Q: What is the target, and where is its site?

A: It is an Eikenella protein containing a lysozyme inhibitor LprI N-terminal domain, and the sequence may cover just that domain. The site is mostly helical, with exposed nonpolar side chains beside acidic loops.

Q: The binder is a nanobody, numbered sequentially along its chain.

Target: MNRLAMILALLPLAATAQPTAQQCQQINRDSIEVMTYLFACTDNDTFALSQAAEQQADKLMQLSKPCFNRDQEAWWQENGAQVEAERARYDTGADADTSAVCRQRRTHIQRILRRYR

Starting nanobody: QVQLQESGGGLVQPGGSLRLSCAASGDISNFVLVGWYRQSPGKQRELVATISLDGSTSHVYSVKGRFTISRENAKNAWYLQMNSLKPEDTGVYYCHAFSFDSGVSWGQGTQVTVSS

Computed backbone of the complex, before any changes:
């Protein structure tokens, strides 16, 4: 009598459903880093992500949607400082340009995205 | 898919002003970041100014104090007020945006030429 197979077949879709509040903490941190890179850097092929990383970014964005949309005001209260800090990373000062920042960040962003294989 | 359309580019003399507008085809109230990018002749594209959904702004150093980004969610639009224009500001200006629903979106560009 194989009751284990019935239990495994019923493993809940809830385990694959929407992220929990705790899971959203890392998803939000990662999506803010990735989204600010995409926003600032991916105007052309020079700083484009690899095809694999683009698929991982799509997965991250799908996970991020419920984390953001559940309560957008709370999301801003919890995450707005990181949005500003990451945006400021691409804000060129007198001695920097956006291309140099984009070049330095690309590998880091692709490493973050490997979490979302 | 959101469509973005720039307007307000043109030819101006040094010291002059232009106001660029970006009109979105849909609701922008959940656009986390919107902004302007430019490509000058012989250079790579550069980010010029951004404004987040909470109203925080940033500007690249070369335009600070001269350019001001603003956003009107009710009109599905954002703007770049460009004052004290210099020949170095010549280029194609693109609006762009990010939302979790649409990802990154780009406009087609509007030409700004600062020449005597």
């Amino acid at each position: 009598m194989n009751r284990l197979a019935m239990i495994l077949a019923l493993l809940p879709l809830a385990a694959t459903a929407q992220p929990t509040a705790q899971q959203c903490q890392q998803i939000n941190r990662d999506s803010i880093e990735v989204m600010t890179y995409l926003f600032a850097c991916t105007d052309n092929d020079t700083f484009a992500l690899s095809q694999a990383a683009e698929q991982q970014a799509d997965k991250l964005m799908q996970l991020s949607k419920p984390c953001f949309n559940r309560d957008q005001e709370a999301w801003w209260q919890e995450n707005g400082a990181q949005v500003e800090a990451e945006r400021a990373r691409y804000d060129t000062g007198a001695d920097a340009d956006t291309s140099a920042v984009c070049r330095q960040r690309r590998t880091h962003i692709q490493r973050i995205l490997r979490r979302y294989r | 898919q959101v469509q973005l359309q720039e307007s307000g580019g043109g030819l101006v003399q040094p010291g002059g002003s232009l106001r660029l507008s970006c009109a979105a085809s849909g609701d922008i109230s959940n656009f986390v970041l919107v902004g302007w990018y430019r490509q000058s002749p012989g250079k790579q594209r550069e980010l010029v100014a951004t404004i987040s959904l909470d109203g925080s702004t940033s500007h690249v150093y070369s335009v600070k104090g001269r350019f001001t980004i603003s956003r009107e969610n009710a009109k599905n639009a954002w703007y770049l007020q460009m004052n004290s224009l210099k020949p170095e500001d010549t280029g194609v200006y693109y609006c762009h945006a990010f939302s979790f629903d649409s990802g990154v979106s780009w406009g087609q560009g509007t030409q700004v030429t600062v020449s005597s």

What evidence is there for binding?

A: All structures and binding outcomes here are computed, not measured. Each mutant is compared with the parent, the best design up to that point.

Q: Take N30L+L33D. In the binder's CDR1, Asn30 grazes target Phe68 and Gln72, while Leu33 rests on target Phe39. What happens?

A: Predicted affinity is far lower, and no reliable complex emerges. A charged aspartate probably suits the Phe39 ring poorly, though either mutation could be responsible.

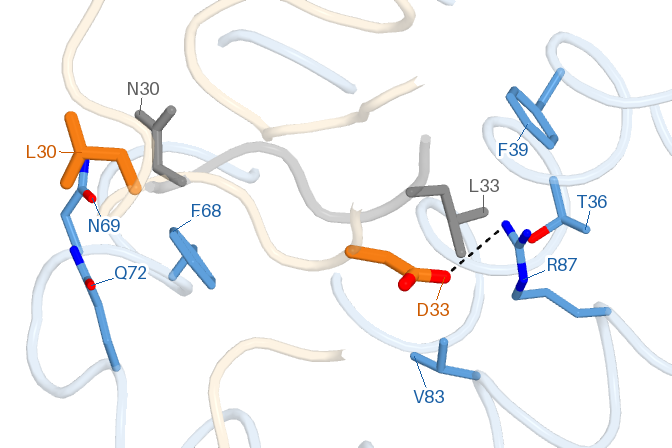
N30L+L33D near target Phe39, Phe68 and Gln72, with old side chains gray, new ones orange and target residues blue. These views use one predicted model apiece and draw its polar contacts as dashes; only those that persist from model to model count as bonds in the text.

Q: What about S52G+F98T? Ser52 in CDR2 brushes target Trp76 and Arg87, and Phe98 in CDR3 lies against target Met35 and Met61.

A: The mutant has much lower predicted affinity and no dependable placement. Threonine may leave the methionines uncovered, while glycine may loosen CDR2.

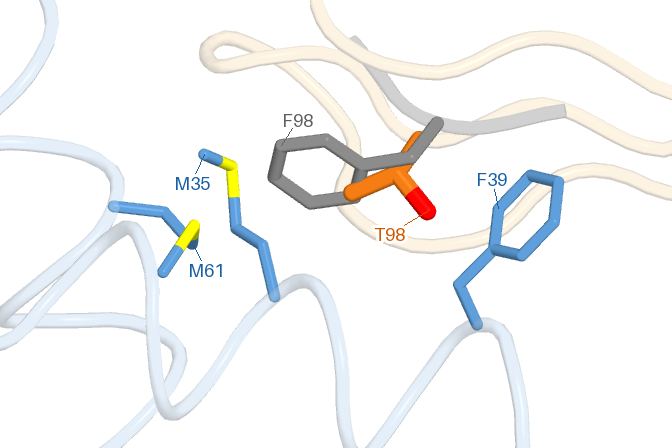
F98T beside target Met35, Phe39 and Met61.

Q: How does L33W fare, replacing the leucine on target Phe39?

A: Predicted affinity is lower. Tryptophan reaches target Thr36 and Val83 as well as Phe39, but binder Val32 loses target Met35, and binder Phe100 loses both Met35 and Met61. The larger ring seems to gain its contacts at its neighbours' expense.

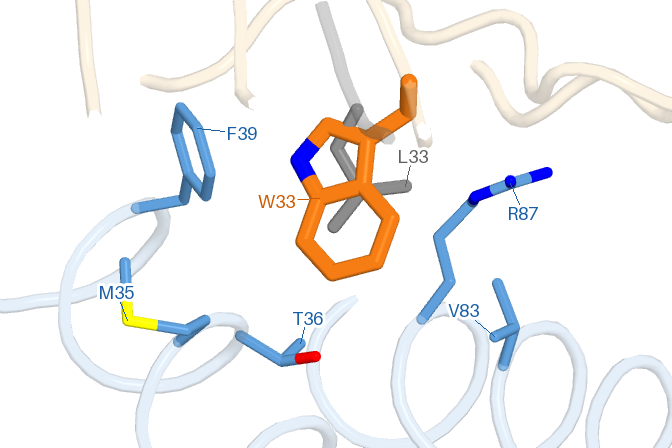
L33W among target Thr36, Phe39 and Val83.

Q: And L33N+F98W, where Leu33 meets target Phe39 and Phe98 meets target Met35 and Met61?

A: This pair lowers predicted affinity. Asn33 keeps Phe39, while Trp98 touches Met35 and Phe39 but not Met61. Binder Val32 and Phe100 also leave Met35, so a poorer nonpolar fit may outweigh a new hydrogen bond from binder Ser52 to target Glu84.

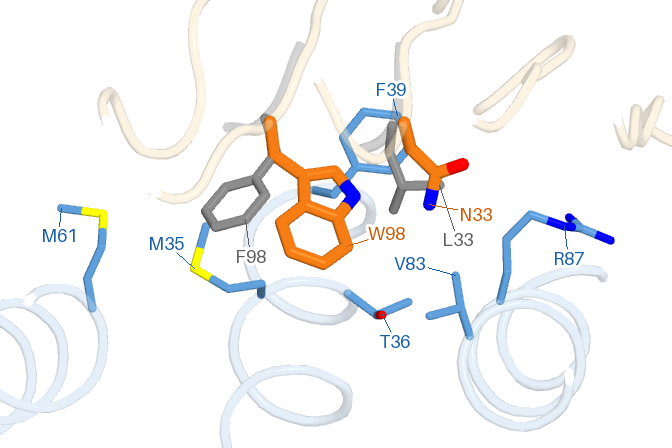
F98W+L33N around target Met35, Phe39 and Met61.

Q: Asn30 only skims target Phe68 and Gln72. What does N30M do?

A: Predicted affinity drops sharply. Methionine settles against target Phe68 and Asn69, while binder Phe100 loses target Met35. These contacts do not explain so large a fall. Since the mutant with leucine here also fares badly, asparagine may help shape CDR1.

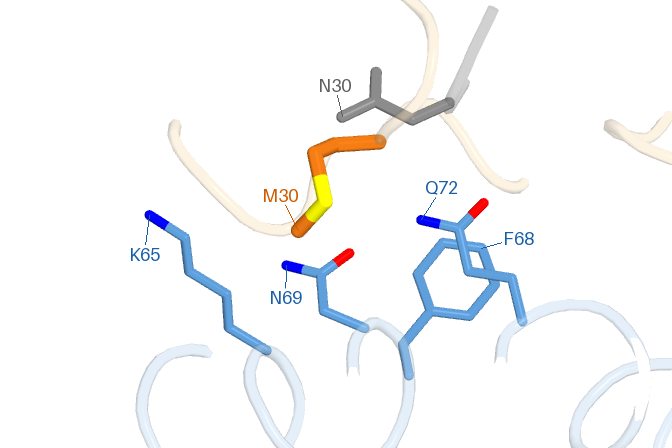
N30M next to target Phe68, Asn69 and Gln72.

Q: Consider L33F+S52K, changing the leucine on target Phe39 and the serine at the edge of target Trp76 and Arg87.

A: Predicted affinity is much lower, with no trustworthy binding geometry. Phenylalanine might crowd its neighbours, and lysine brings positive charge near Arg87, but their effects cannot be separated.

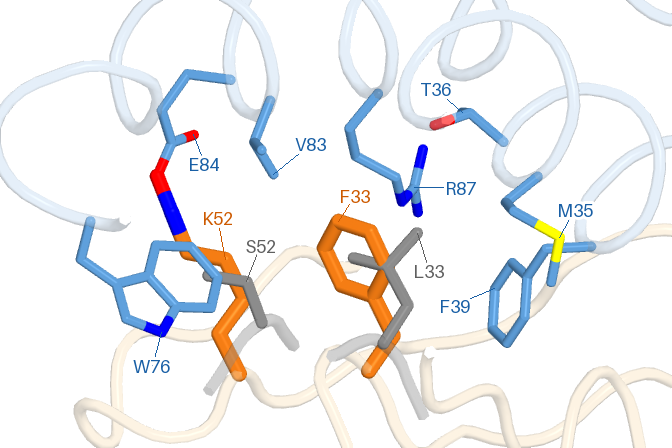
L33F+S52K near target Phe39, Trp76 and Arg87.

Q: In CDR3, Phe98 covers target Met35 and Met61, and Asp101 lightly touches target Lys65 and Asn69. How does F98R+D101Y compare?

A: It is far lower in predicted affinity, and its placement is uncertain. Arginine would put a charge into a greasy patch, while tyrosine removes a negative charge near Lys65. Either could be costly.

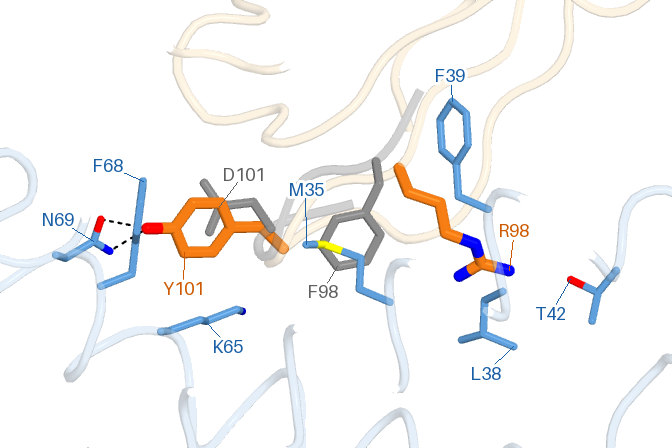
F98R+D101Y with target Met35, Phe39, Lys65 and Asn69.

Q: Val104, also in CDR3, contacts target Leu38. What comes of V104F?

A: Predicted affinity is higher, and this mutant becomes the parent. Phenylalanine spans target Met35, Leu38 and Phe39, probably covering nonpolar surface that valine cannot reach. Binder Phe100 gives up Met35, but binder Asp101 gains a hydrogen bond to target Asn69, and framework Trp106 meets target Thr42.

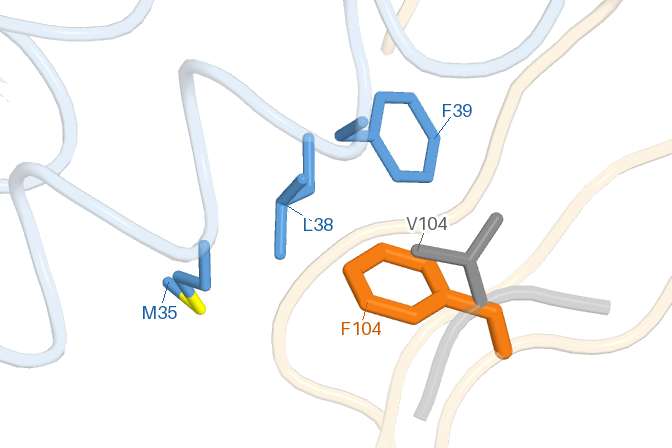
V104F against target Met35, Leu38 and Phe39.

Q: What of L53T+F100K? Leu53 in CDR2 leans on target Trp76, and Phe100 in CDR3 nestles among target Ser31, Ser64, Lys65, Phe68 and Trp75.

A: Predicted affinity falls steeply, and no credible complex forms. Lysine removes a ring from an aromatic pocket and adds like charge near Lys65, a plausible cause, although the shorter threonine may contribute.

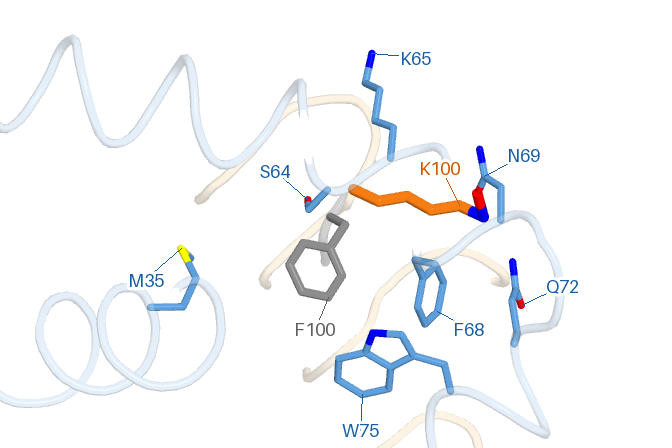
F100K near target Lys65, Phe68 and Trp75.

Q: In the current parent, Ser56 of CDR2 hydrogen-bonds to target Glu84. Does S56N matter?

A: Predicted affinity is essentially unchanged, so the parent keeps serine. Asparagine touches Glu84 without the hydrogen bond, suggesting that this bond adds little.

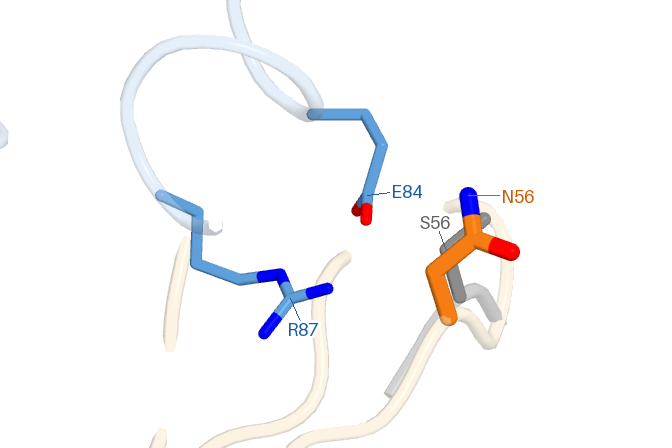
S56N beside target Glu84 and Arg87.

Q: Phe98 now touches target Met35, Phe39 and Met61, and Phe104 touches target Met35, Leu38 and Phe39. What follows from F98W+F104W?

A: A large loss of predicted affinity. Trp98 reaches target Ser31 and Ile32 but leaves Met61, and Trp104 leaves Phe39. Framework Tyr37 also loses its hydrogen bond to the backbone of target Ala40. The tryptophans together may be too bulky for this shared patch.

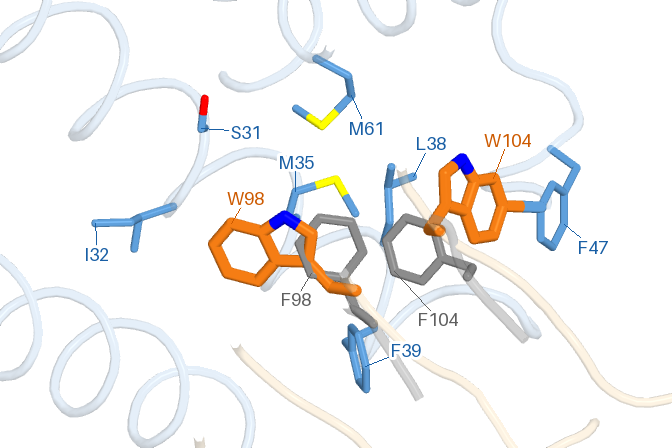
F98W+F104W among target Ile32, Met35, Leu38, Phe39 and Met61.

Q: How about V32I+T57F? Val32 in CDR1 sits against target Met35, Phe68 and Trp76, while Thr57 in CDR2 just brushes target Arg87.

A: Predicted affinity rises, and both mutations pass into the parent. Binder Ile32 trades Met35 for target Trp75 while keeping Phe68 and Trp76, so its extra carbon may fit this aromatic cluster better. Binder Phe57 makes no lasting target contact, but an indirect contribution remains possible.

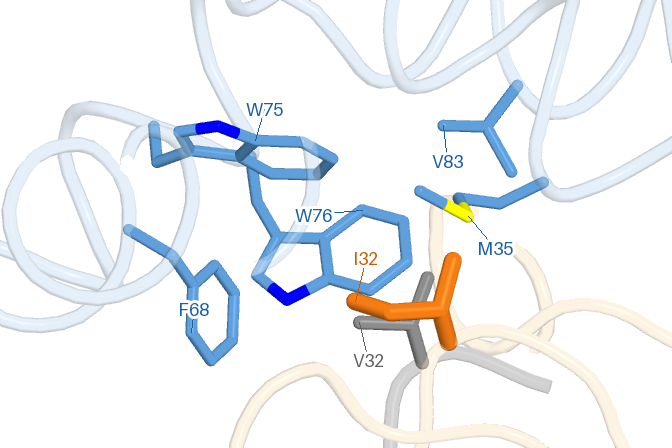
V32I with target Met35, Phe68, Trp75 and Trp76.

Q: In CDR2, Thr50 lies against target Arg87, with a backbone hydrogen bond to it, and Leu53 touches target Trp76. What does T50I+L53R give?

A: Higher predicted affinity, so both are carried forward. Ile50 keeps the Arg87 interactions and adds target Phe39, which should suit a nonpolar side chain. Arg53 stays on Trp76, where its positive charge could interact favorably with the ring. Neither can be credited alone.

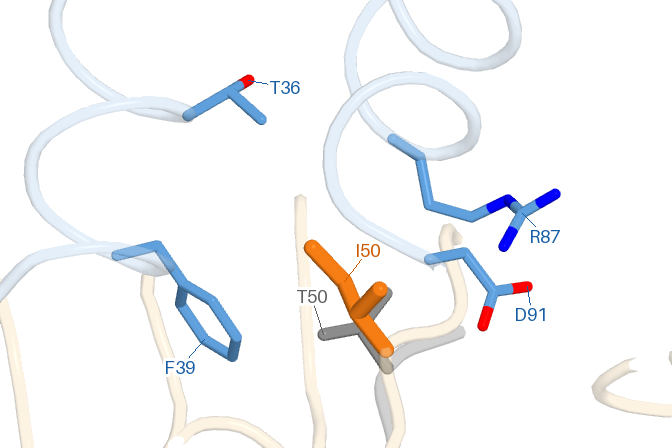
T50I near target Thr36, Phe39 and Arg87.

Q: And I50E+F98I? Ile50 bridges target Phe39 and Arg87, while Phe98 contacts target Met35, Phe39 and Met61.

A: Predicted affinity is far lower. Glu50 forms a salt bridge with Arg87 but leaves Phe39, and Ile98 retains only Phe39. The nanobody shifts, taking its Ile32 off target Trp75 and Trp76. The salt bridge apparently cannot repay the lost nonpolar contact.

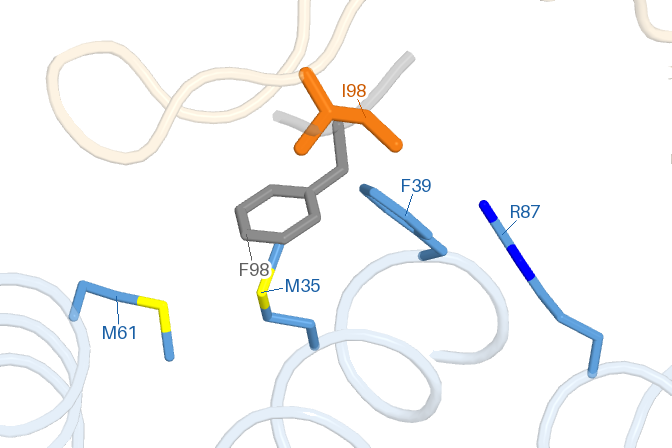
F98I with target Met35, Phe39, Met61 and Arg87.

Q: What happens with F104R, replacing the ring across target Met35, Leu38 and Phe39?

A: Predicted affinity goes down. Arginine keeps Leu38 and hydrogen-bonds to target Thr42, but abandons Met35 and Phe39. Valine also lacks those contacts, which supports the idea that phenylalanine helps by covering them.

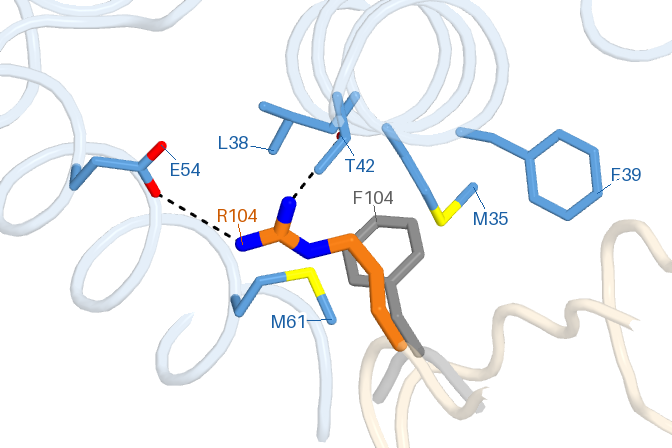
F104R near target Met35, Leu38, Phe39 and Thr42.

Q: Leu33 now touches target Thr36, Phe39 and Arg87, and Phe100 lies among target Ser31, Ser64, Lys65, Phe68 and Trp75. How does L33I+F100R do?

A: Its predicted affinity is much lower, with no reliable arrangement on the target. Arginine, like lysine, probably suits the pocket beside Lys65 poorly, though isoleucine's different branching could also matter.

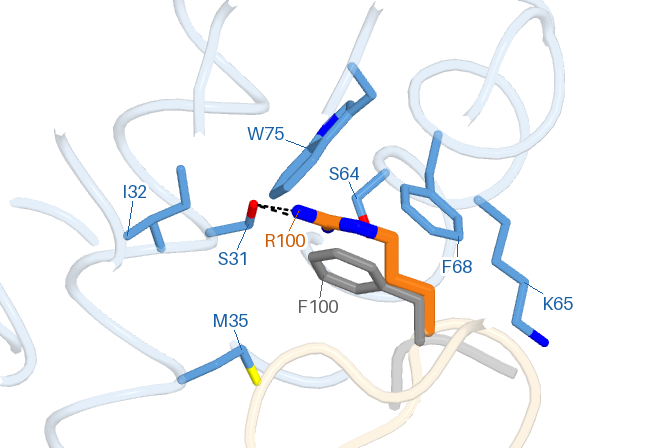
F100R among target Ser31, Lys65, Phe68 and Trp75.

Q: And L33G+F100R, starting from those same Leu33 and Phe100 contacts?

A: Predicted affinity again falls a long way, and the placement is unresolved. Glycine strips away the side chain covering target Phe39, on top of the charge at binder position 100. The shared arginine is suspect, but it never appears alone.

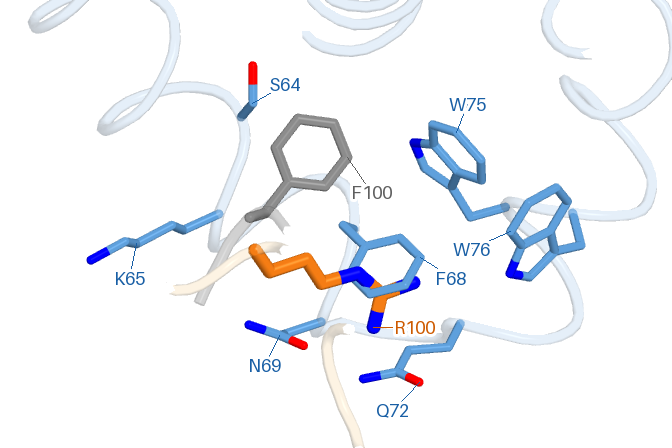
F100R laid onto the parent's pose, near target Lys65, Phe68 and Trp75.

Q: Which design is best overall?

A: The one carrying V32I+T50I+L53R+T57F+V104F. Its predicted affinity is far higher than the starting nanobody's, and its interface is modelled with confidence.

Final nanobody: QVQLQESGGGLVQPGGSLRLSCAASGDISNFILVGWYRQSPGKQRELVAIISRDGSFSHVYSVKGRFTISRENAKNAWYLQMNSLKPEDTGVYYCHAFSFDSGFSWGQGTQVTVSS

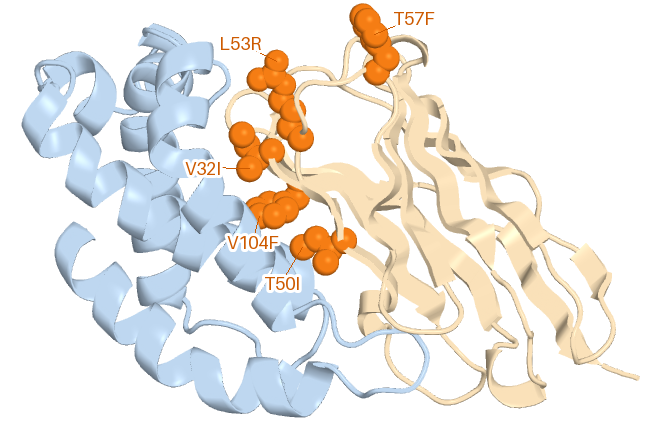
The final complex, with the target pale blue, the binder pale orange and side chains that differ from the start as orange spheres.

Q: What does this target want from a binder?

A: The predictions favor well-fitted nonpolar cover on two patches. Over target Met35, Leu38, Phe39 and Met61, they favor binder Phe98 and Phe104, with Leu33 and Ile50 also meeting Phe39. At target Phe68, Trp75 and Trp76, they favor binder Phe100 and Ile32, with Arg53 accepted on Trp76. The evidence is cleanest for Phe104 and Leu33, which are changed singly; the others change only in pairs.

Around these patches, the final model has framework Tyr37 hydrogen-bonding to the target backbone from Phe39 to Thr42, binder Arg45 pairing with target Asp43, and binder Arg66 and Lys86 pairing with target Asp95, although no mutant tests these.

The predictions favor keeping binder Asn30, while position 56 accepts serine or asparagine. They disfavor tryptophan at binder position 33 and arginine at 104. Less certainly, they disfavor tryptophan at 98 or 104 and charge at 33, 50, 98 or 100. An added salt bridge or hydrogen bond does not appear to make up for uncovering the nonpolar patches.